Designing a minibinder against an Acidilobus integrase

Our target is a phage integrase family protein from Acidilobus, possibly a single domain of it.

Target sequence: MVRRGWDSGLDFEEAYRRMLGHMLSSRSPYDVVLLVQLRNGSRVGEAVEATVRFCEAGQDQVLVRVEKHRDGDQRLMVLPEELRSGEGRQLLSEACAALSALRNPKAAVKVYCRRAYGFNTHGLRYAFVSYLLKKGVSPSIVAKVVGHRSLDHILHYTEVRLAEEVLAGLRGP

Starting binder sequence: SMTEAEKEALREKLKKALIEEAIPKLLALGPNASTEEKIDLIIEYLRQEPEIDEEVDGIPTTDEQ

Predicted starting complex, target first:
């Protein structure tokens, strides 16, 4: 085990504590989006959309469009608990207003992430996925949670083929 | 630079190639592979796929209406 891609960048629990603390200090709308992204293992555009929808709908769970896939695909997004009431809800409201005023909020969040934390936003998605897998959530379920249809397809196909081999008794030394 | 349609076609081509590489690796692990072995391959795939999206998104777009 010389290199494990999922452990080289971010640990989910450590990242969550770090980013939550940074958000509360900075009060930056971009930290709000990044916490939403980490909590859901989403792409950054999904987190931007979800942040606005949480605020506009006043709900702690919303559906957003899955980025970079066919139109109409949606996934569930869950508001981090720290943003559901009190000061956190106010931060959410401020972030929604700030993001709505930007021409390209997704790009702004990406730039901020590199400057504030030194990593690419997709590292948050890896941290979340790795966390669920380490907790024993099946890979197929994880793929569905994060709305990753290509991975879901790959896992489904390979599981069917392996199940057929088990049934047929073709697996030999 | 590329049109948006050309960028979408390139994205699909690159992702298809990545899928074609990932499937035989997962099958080769067999039904008794350790949890760690499965996770390593899944994470390897997950790291590569978004890089394709970022690389294609970085190509200047020339969409004409």
């Amino acid at each position: 085990m010389v290199r494990r891609g999922w452990d080289s960048g971010l640990d989910f629990e450590e990242a969550y504590r770090r980013m939550l603390g940074h958000m509360l200090s900075s009060r930056s709308p971009y930290d709000v989006v990044l916490l939403v992204q980490l909590r859901n293992g989403s792409r950054v555009g999904e987190a931007v959309e979800a942040t606005v929808r949480f605020c506009e709908a006043g709900q702690d769970q919303v559906l957003v469009r899955v980025e970079k896939h066919r139109d109409g695909d949606q996934r569930l997004m869950v508001l981090p608990e720290e943003l559901r009431s009190g000061e956190g809800r106010q931060l959410l409201s401020e972030a929604c207003a700030a993001l709505s005023a930007l021409r390209n909020p997704k790009a702004a969040v990406k730039v901020y992430c590199r400057r504030a934390y030194g990593f690419n936003t997709h590292g948050l998605r890896y941290a979340f996925v790795s966390y669920l897998l380490k907790k024993g959530v099946s890979p197929s379920i994880v793929a569905k949670v994060v709305g990753h249809r290509s991975l879901d397809h790959i896992l489904h196909y390979t599981e069917v083929r392996l199940a057929e081999e088990v049934l047929a008794g073709l697996r030999g030394p | 630079s590329m049109t948006e349609a050309e960028k979408e076609a390139l994205r699909e081509k690159l992702k298809k190639a990545l899928i074609e590489e990932a499937i035989p690796k997962l099958l080769a692990l067999g039904p008794n592979a350790s949890t760690e072995e499965k996770i390593d391959l899944i994470i390897e795939y997950l790291r590569q796929e978004p890089e394709i999206d970022e690389e294609v998104d970085g190509i200047p777009t020339t969409d004409e209406q």

Every structure and outcome here is a computed prediction, and none has been tested by experiment.

1. Swapped into the starting binder, our first working design, L26N is predicted to impair binding. Leu26, in the binder's first helix, rests against target Thr158. The variant cannot be placed reliably, but a polar amide plausibly makes a poor substitute for that nonpolar contact. We keep leucine.

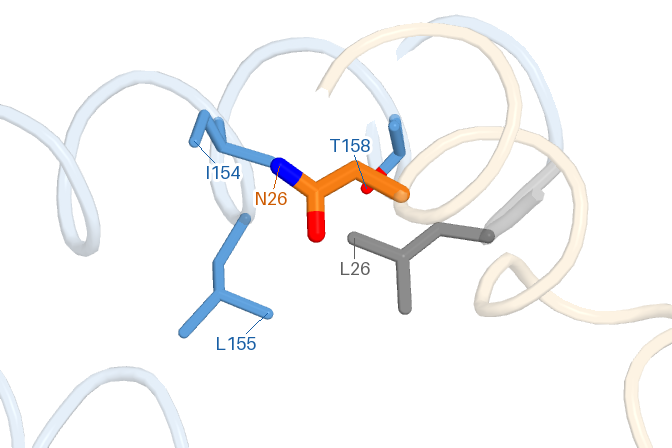
L26N is overlaid on the earlier pose, with the old side chain gray, the new one orange, and target Ile154, Leu155 and Thr158 blue. Throughout, dashed lines are the polar contacts of just the one model drawn; the text goes by what most predictions agree on, which may be fewer bonds.

2. L46R, compared with the working design, produces looser predicted binding. Leu46, in the binder's second helix, sits among target Tyr126, Val129, His148 and Leu151. Where arginine ends up is uncertain, though this largely nonpolar patch probably offers little to compensate for burying a charge.

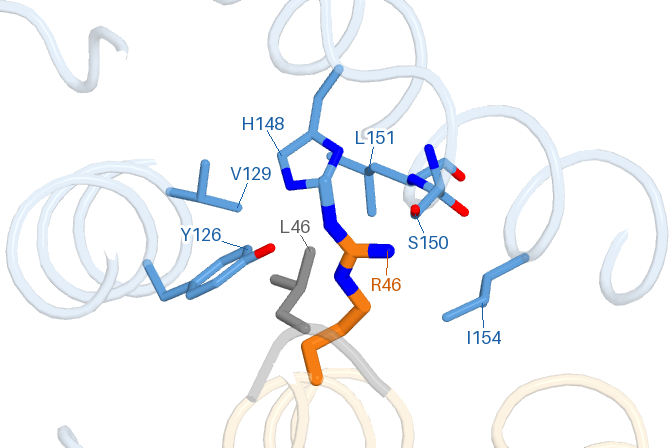
L46R is shown with target Tyr126, Val129, His148 and Leu151.

3. After L46K, modelled binding deteriorates. This design also lacks a dependable structure, but lysine, like arginine, brings a charge to the site facing target Val129 and Leu151. Both results suggest a need for a hydrophobic side chain, and leucine stays.

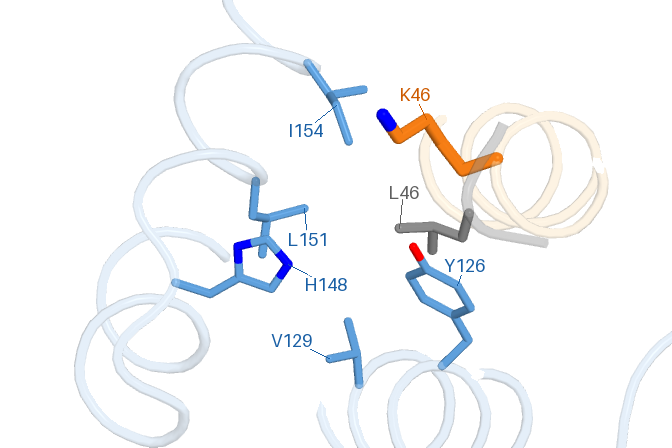
L46K appears with target Tyr126, Val129, His148 and Leu151.

4. G30D is expected to leave the binder holding the target less tightly. Gly30, in the loop between the binder's helices, only grazes target Leu162, and the variant's placement is unresolved. The contacts explain little here; perhaps the loop needs glycine's backbone freedom.

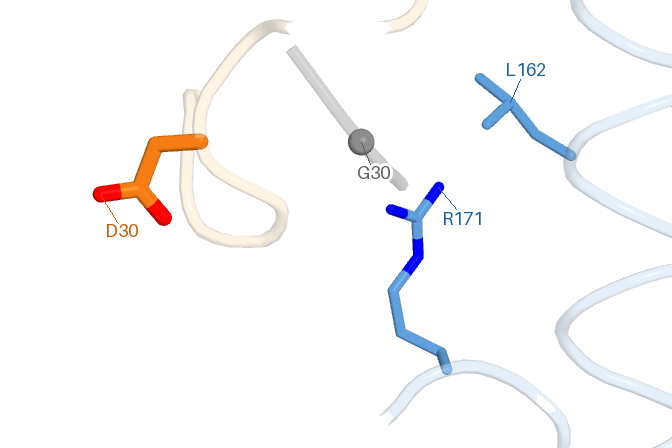
G30D is overlaid on the earlier pose, with target Leu162 and Arg171.

5. Introduced into the working design, I23L leaves predicted binding about the same. Ile23, in the binder's first helix, lies against target Ile154, Tyr157 and Thr158. Leucine's contacts are uncertain, but its similar size and hydrophobicity may let it do the same job. With nothing gained, we keep isoleucine.

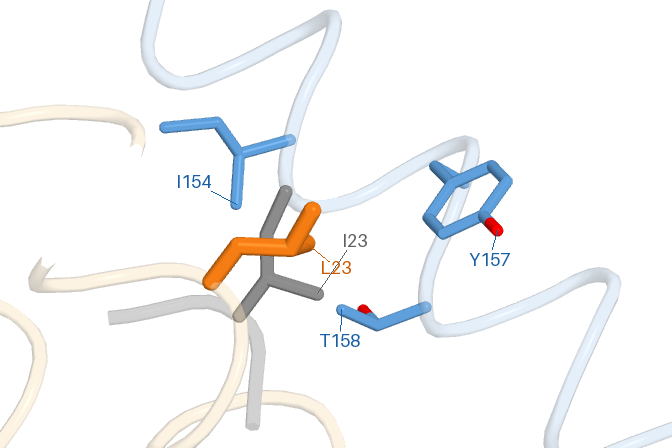
I23L is shown with target Ile154, Tyr157 and Thr158.

6. L46W, set against the working design, gives weaker computed binding. Tryptophan is uncharged, so charge cannot be the only concern at this position. We have no trustworthy pose, but its double ring may be too bulky for the space leucine fills between target Tyr126 and Leu151.

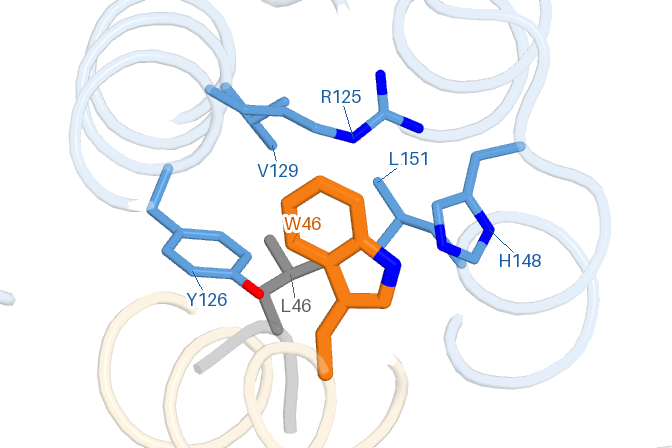
L46W appears with target Tyr126, Val129, His148 and Leu151.

7. Predicted binding declines after E54S. Glu54, in the binder's second helix, makes only glancing contact with target Asn120, and the serine design has no clear placement. Those contacts do not explain the decline, although losing a negative charge or some helix stability might.

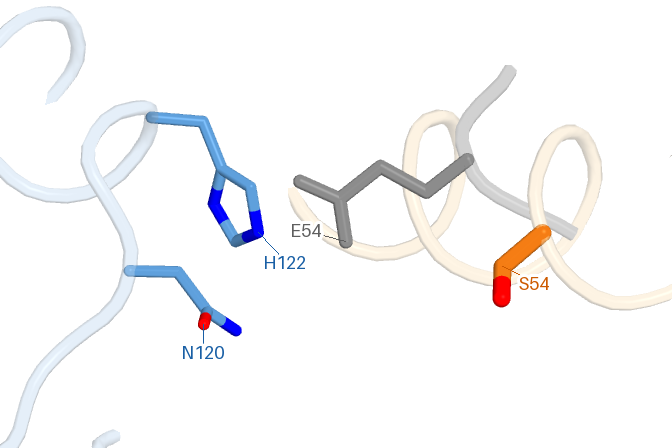
E54S is shown with target Asn120 and His122.

8. L27K probably loosens the binder's hold, according to the prediction. Leu27, in the binder's first helix, nestles against target Thr158 and Leu162. Lysine's arrangement is unknown, but its charged tip would seem a poor partner for that surface. Leucine remains.

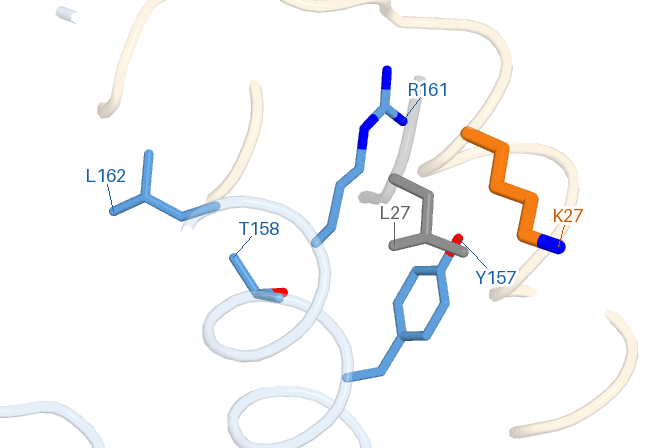
L27K appears with target Tyr157, Thr158, Arg161 and Leu162.

9. Swapped into the working design, E49M impairs modelled binding. Glu49, in the binder's second helix, hydrogen bonds to target His148. The new complex is uncertain, but methionine has no carboxylate to accept that bond, which is a likely cost.

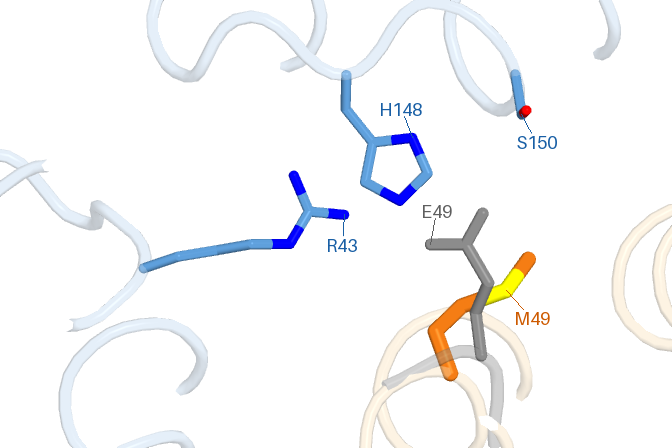
E49M is overlaid on the earlier pose, with target Arg43, His148 and Ser150.

10. R47W produces looser predicted binding than the working design. Arg47, in the binder's second helix, hydrogen bonds to the backbone of target Gly5 and leans on target Tyr126. Tryptophan cannot be positioned with confidence; a rigid, neutral ring may be unable to replace a flexible, positive side chain.

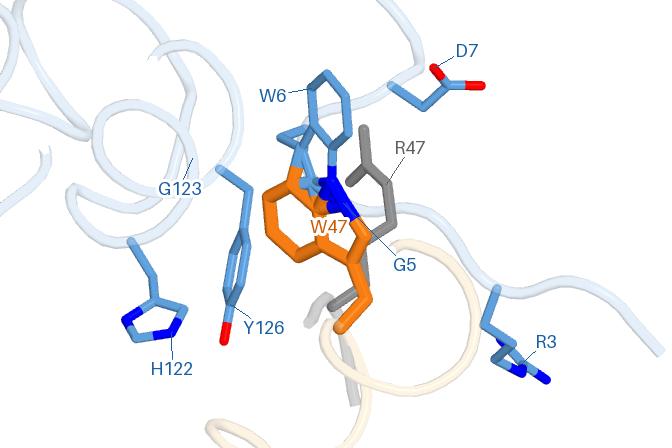
R47W is shown with target Gly5, Trp6, Asp7 and Tyr126.

11. After L46F, computed binding remains comparable. Phenylalanine keeps leucine's contacts with target Val129, His148 and Leu151, and trades Tyr126 for Val146. The patch therefore seems to accept a moderately sized hydrophobic group, while disfavoring positive charge and tryptophan's bulk. We continue with leucine.

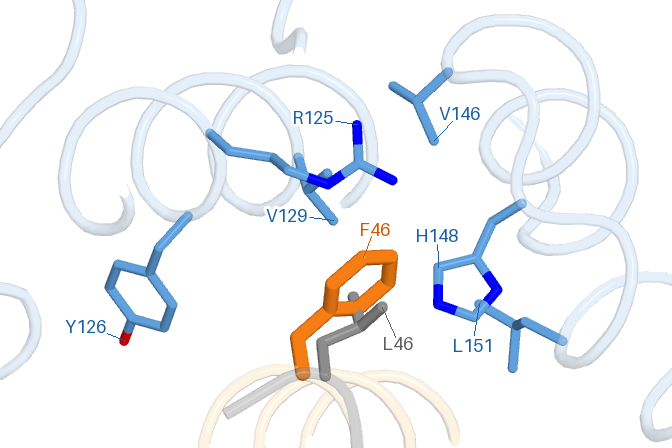
L46F appears with target Tyr126, Val129, Val146, His148 and Leu151.

12. D40G is expected to leave the binder holding on about as tightly. Asp40, in the binder's second helix, merely brushes target Met1 and Trp6. The glycine design has no settled pose, but there may be little contact to lose. Aspartate stays.

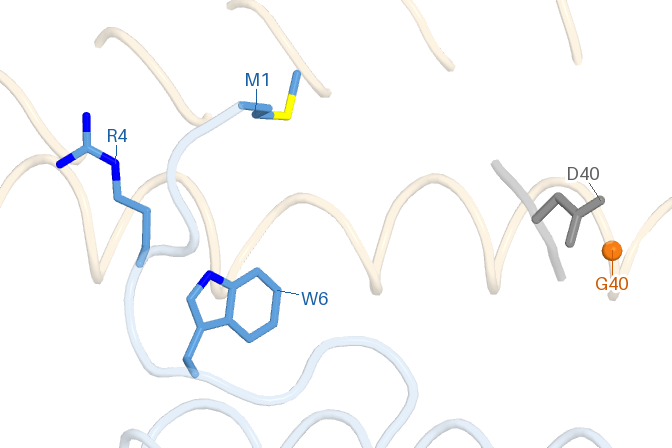
D40G is shown with target Met1, Arg4 and Trp6.

13. Placed in the working design, P31W does not appreciably alter predicted binding. Pro31, in the binder's loop, touches target Val166. We cannot say where tryptophan settles, and its extra surface brings no evident benefit. The working design is still the starting sequence.

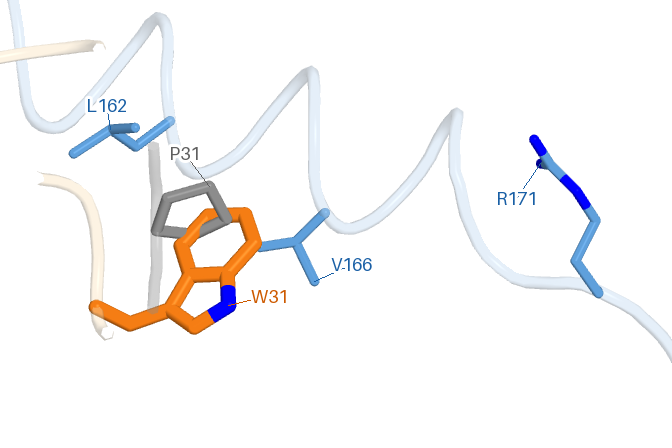
P31W appears with target Leu162, Val166 and Arg171.

14. I42V, compared with the working design, gives weaker modelled binding. Ile42, in the binder's second helix, fits against target Pro139 and Leu151. The variant's geometry is uncertain, but valine is a carbon smaller and may leave that space underfilled. Even a conservative mutation can have a cost.

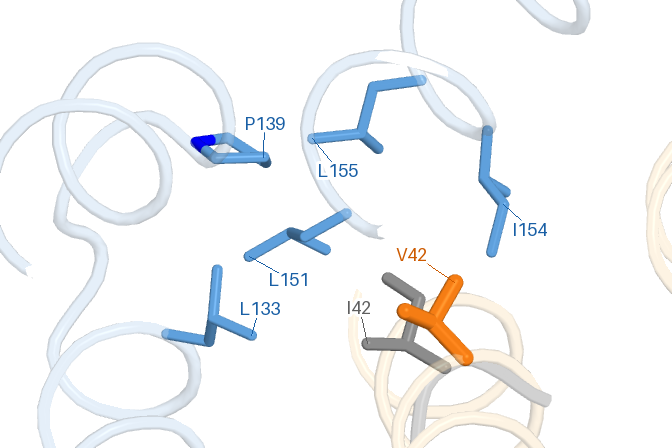
I42V is shown with target Leu133, Pro139 and Leu151.

15. Predicted binding improves after I19S. In the binder's first helix, serine touches target Ile154, as isoleucine does, but the whole binder shifts. Binder Ile39 now meets target Lys134 and binder Ile43 meets target Tyr126, while binder Leu46 leaves target Leu151. The benefit may come from a smaller residue letting the helices resettle. This becomes the working design.

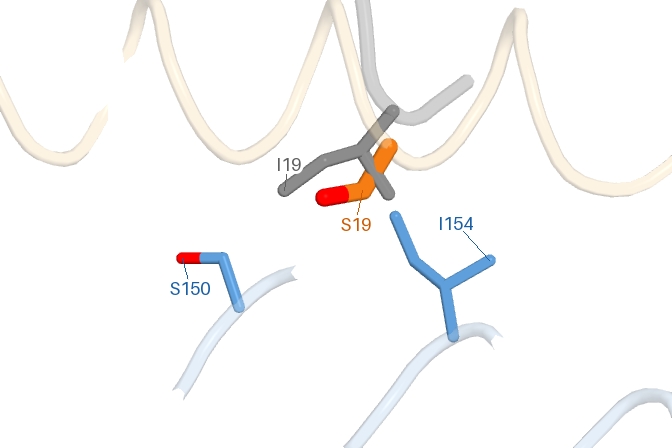
I19S appears with target Ser150 and Ile154.

16. R47K is predicted to leave the binder gripping the target more tightly. In the shifted pose, binder Arg47 rests on target Tyr126. Lysine keeps that contact and adds target Trp6 and Ser8, while binder Ile42 picks up contact with target Leu151. Unlike tryptophan, lysine preserves charge and flexibility, and its smaller tip may fit better than arginine's. We carry I19S+R47K forward.

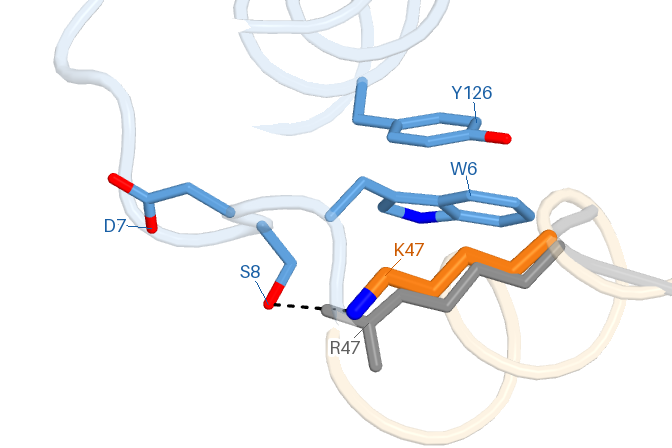
R47K is shown with target Trp6, Asp7, Ser8 and Tyr126.

17. Added to the working design, P50D greatly boosts predicted binding. Pro50, in the binder's second helix, simply lies against target His122. Aspartate retains that contact, touches target Trp6, forms salt bridges with target Arg43 and Arg125, and hydrogen bonds to target His122 and Tyr126. The likely explanation is that a carboxylate complements this basic, polar site as proline cannot; removing proline may also help the helix. Elsewhere, binder Lys47 exchanges target Trp6 for a salt bridge with target Asp7. There are apparent costs, too: binder Lys15 approaches the similarly charged target Arg43, and binder Ile42 and Tyr45 lose target Leu151 and His148, respectively. The working design is now I19S+R47K+P50D.

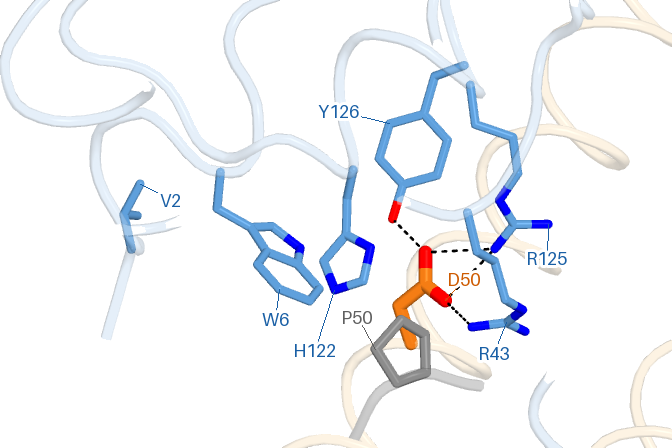
P50D appears with target Trp6, Arg43, His122, Arg125 and Tyr126.

18. D53P, compared with the working design, produces far looser computed binding. Asp53, in the binder's second helix, forms a salt bridge with target Arg43 and touches target Lys68, whereas proline finds no consistent partner. The pose shifts, and binder Glu49 loses its packing against target His148. Binder Ile42 and Leu46 gain target Leu151 and His148, respectively, and binder Arg11 and Lys15 move clear of positive target residues, yet this does not compensate. The lost salt bridge and proline's disruption of the helix could both contribute, and this design cannot separate them. We keep aspartate.

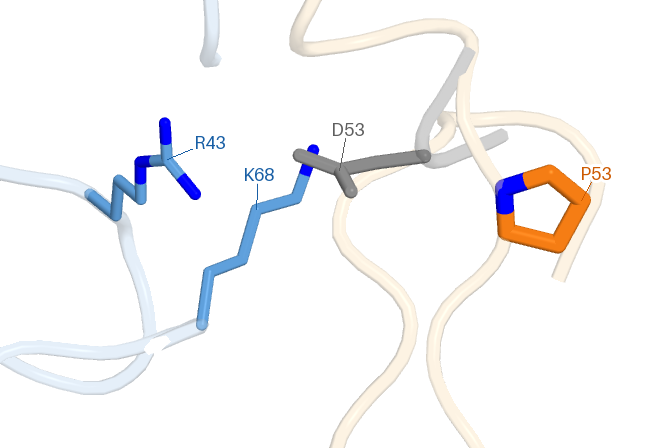
D53P is shown with target Arg43 and Lys68.

19. After E54D, modelled binding remains comparable. In the working design, binder Glu54 now rests on target Trp6 and hydrogen bonds to target His122. The shorter aspartate keeps only the hydrogen bond. Binder Asp50 also loses its bond to target His122, and binder Glu51 loses target Trp6. Given the earlier serine result, an acidic group may matter more here than its reach, although the backgrounds differ. Glutamate stays.

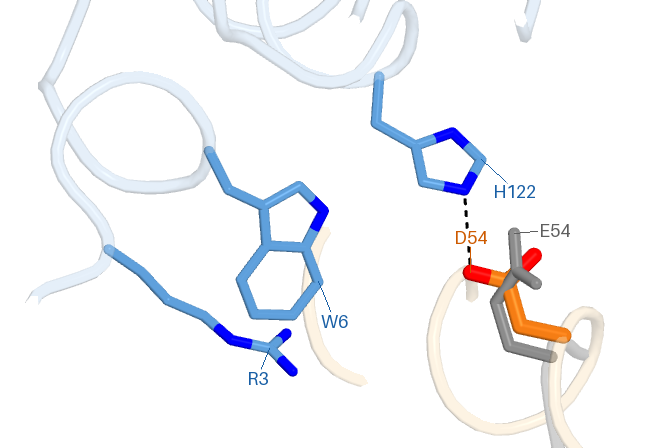
E54D appears with target Arg3, Trp6 and His122.

The best design overall is I19S+R47K+P50D. It is predicted to bind far better than the starting binder, and its interface is modelled with confidence.

Final sequence: SMTEAEKEALREKLKKALSEEAIPKLLALGPNASTEEKIDLIIEYLKQEDEIDEEVDGIPTTDEQ

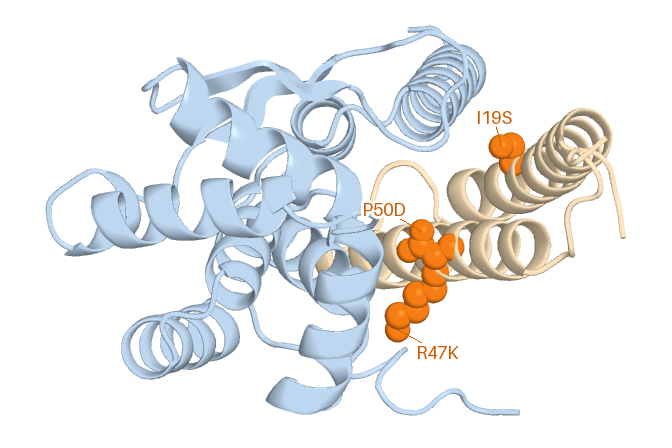
The final complex shows the target in pale blue and the binder in pale orange, with the side chains of I19S+R47K+P50D as orange spheres.

So what does this target want from a binder? The predictions favor a hydrophobic face alongside an acidic stretch. On the hydrophobic face, binder Ile23, Leu26 and Leu27 cover the target surface from Ile154 to Leu162, binder Ile42 meets target Leu133 and Pro139, and binder Ile43 and Leu46 meet target Tyr126 and Val129. Medium-sized nonpolar side chains suit these positions, with leucine tolerated at 23 and phenylalanine at 46. At binder position 19, the smaller serine is preferred to isoleucine.

In the acidic stretch, the largest predicted gain comes from binder Asp50, facing target Arg43 and Arg125. The predictions also favor keeping acids at binder positions 49, 53 and 54, which reach target His148, Arg43 and His122, respectively, and placing lysine at 47 beside target Asp7.

As for what to avoid in the binder, the predictions disfavor asparagine at 26, positive charge at 27 or 46, tryptophan at 46 or 47, the shorter valine at 42, and aspartate in place of the loop's Gly30. They also argue against giving up the interface acids, most strongly when proline replaces Asp53.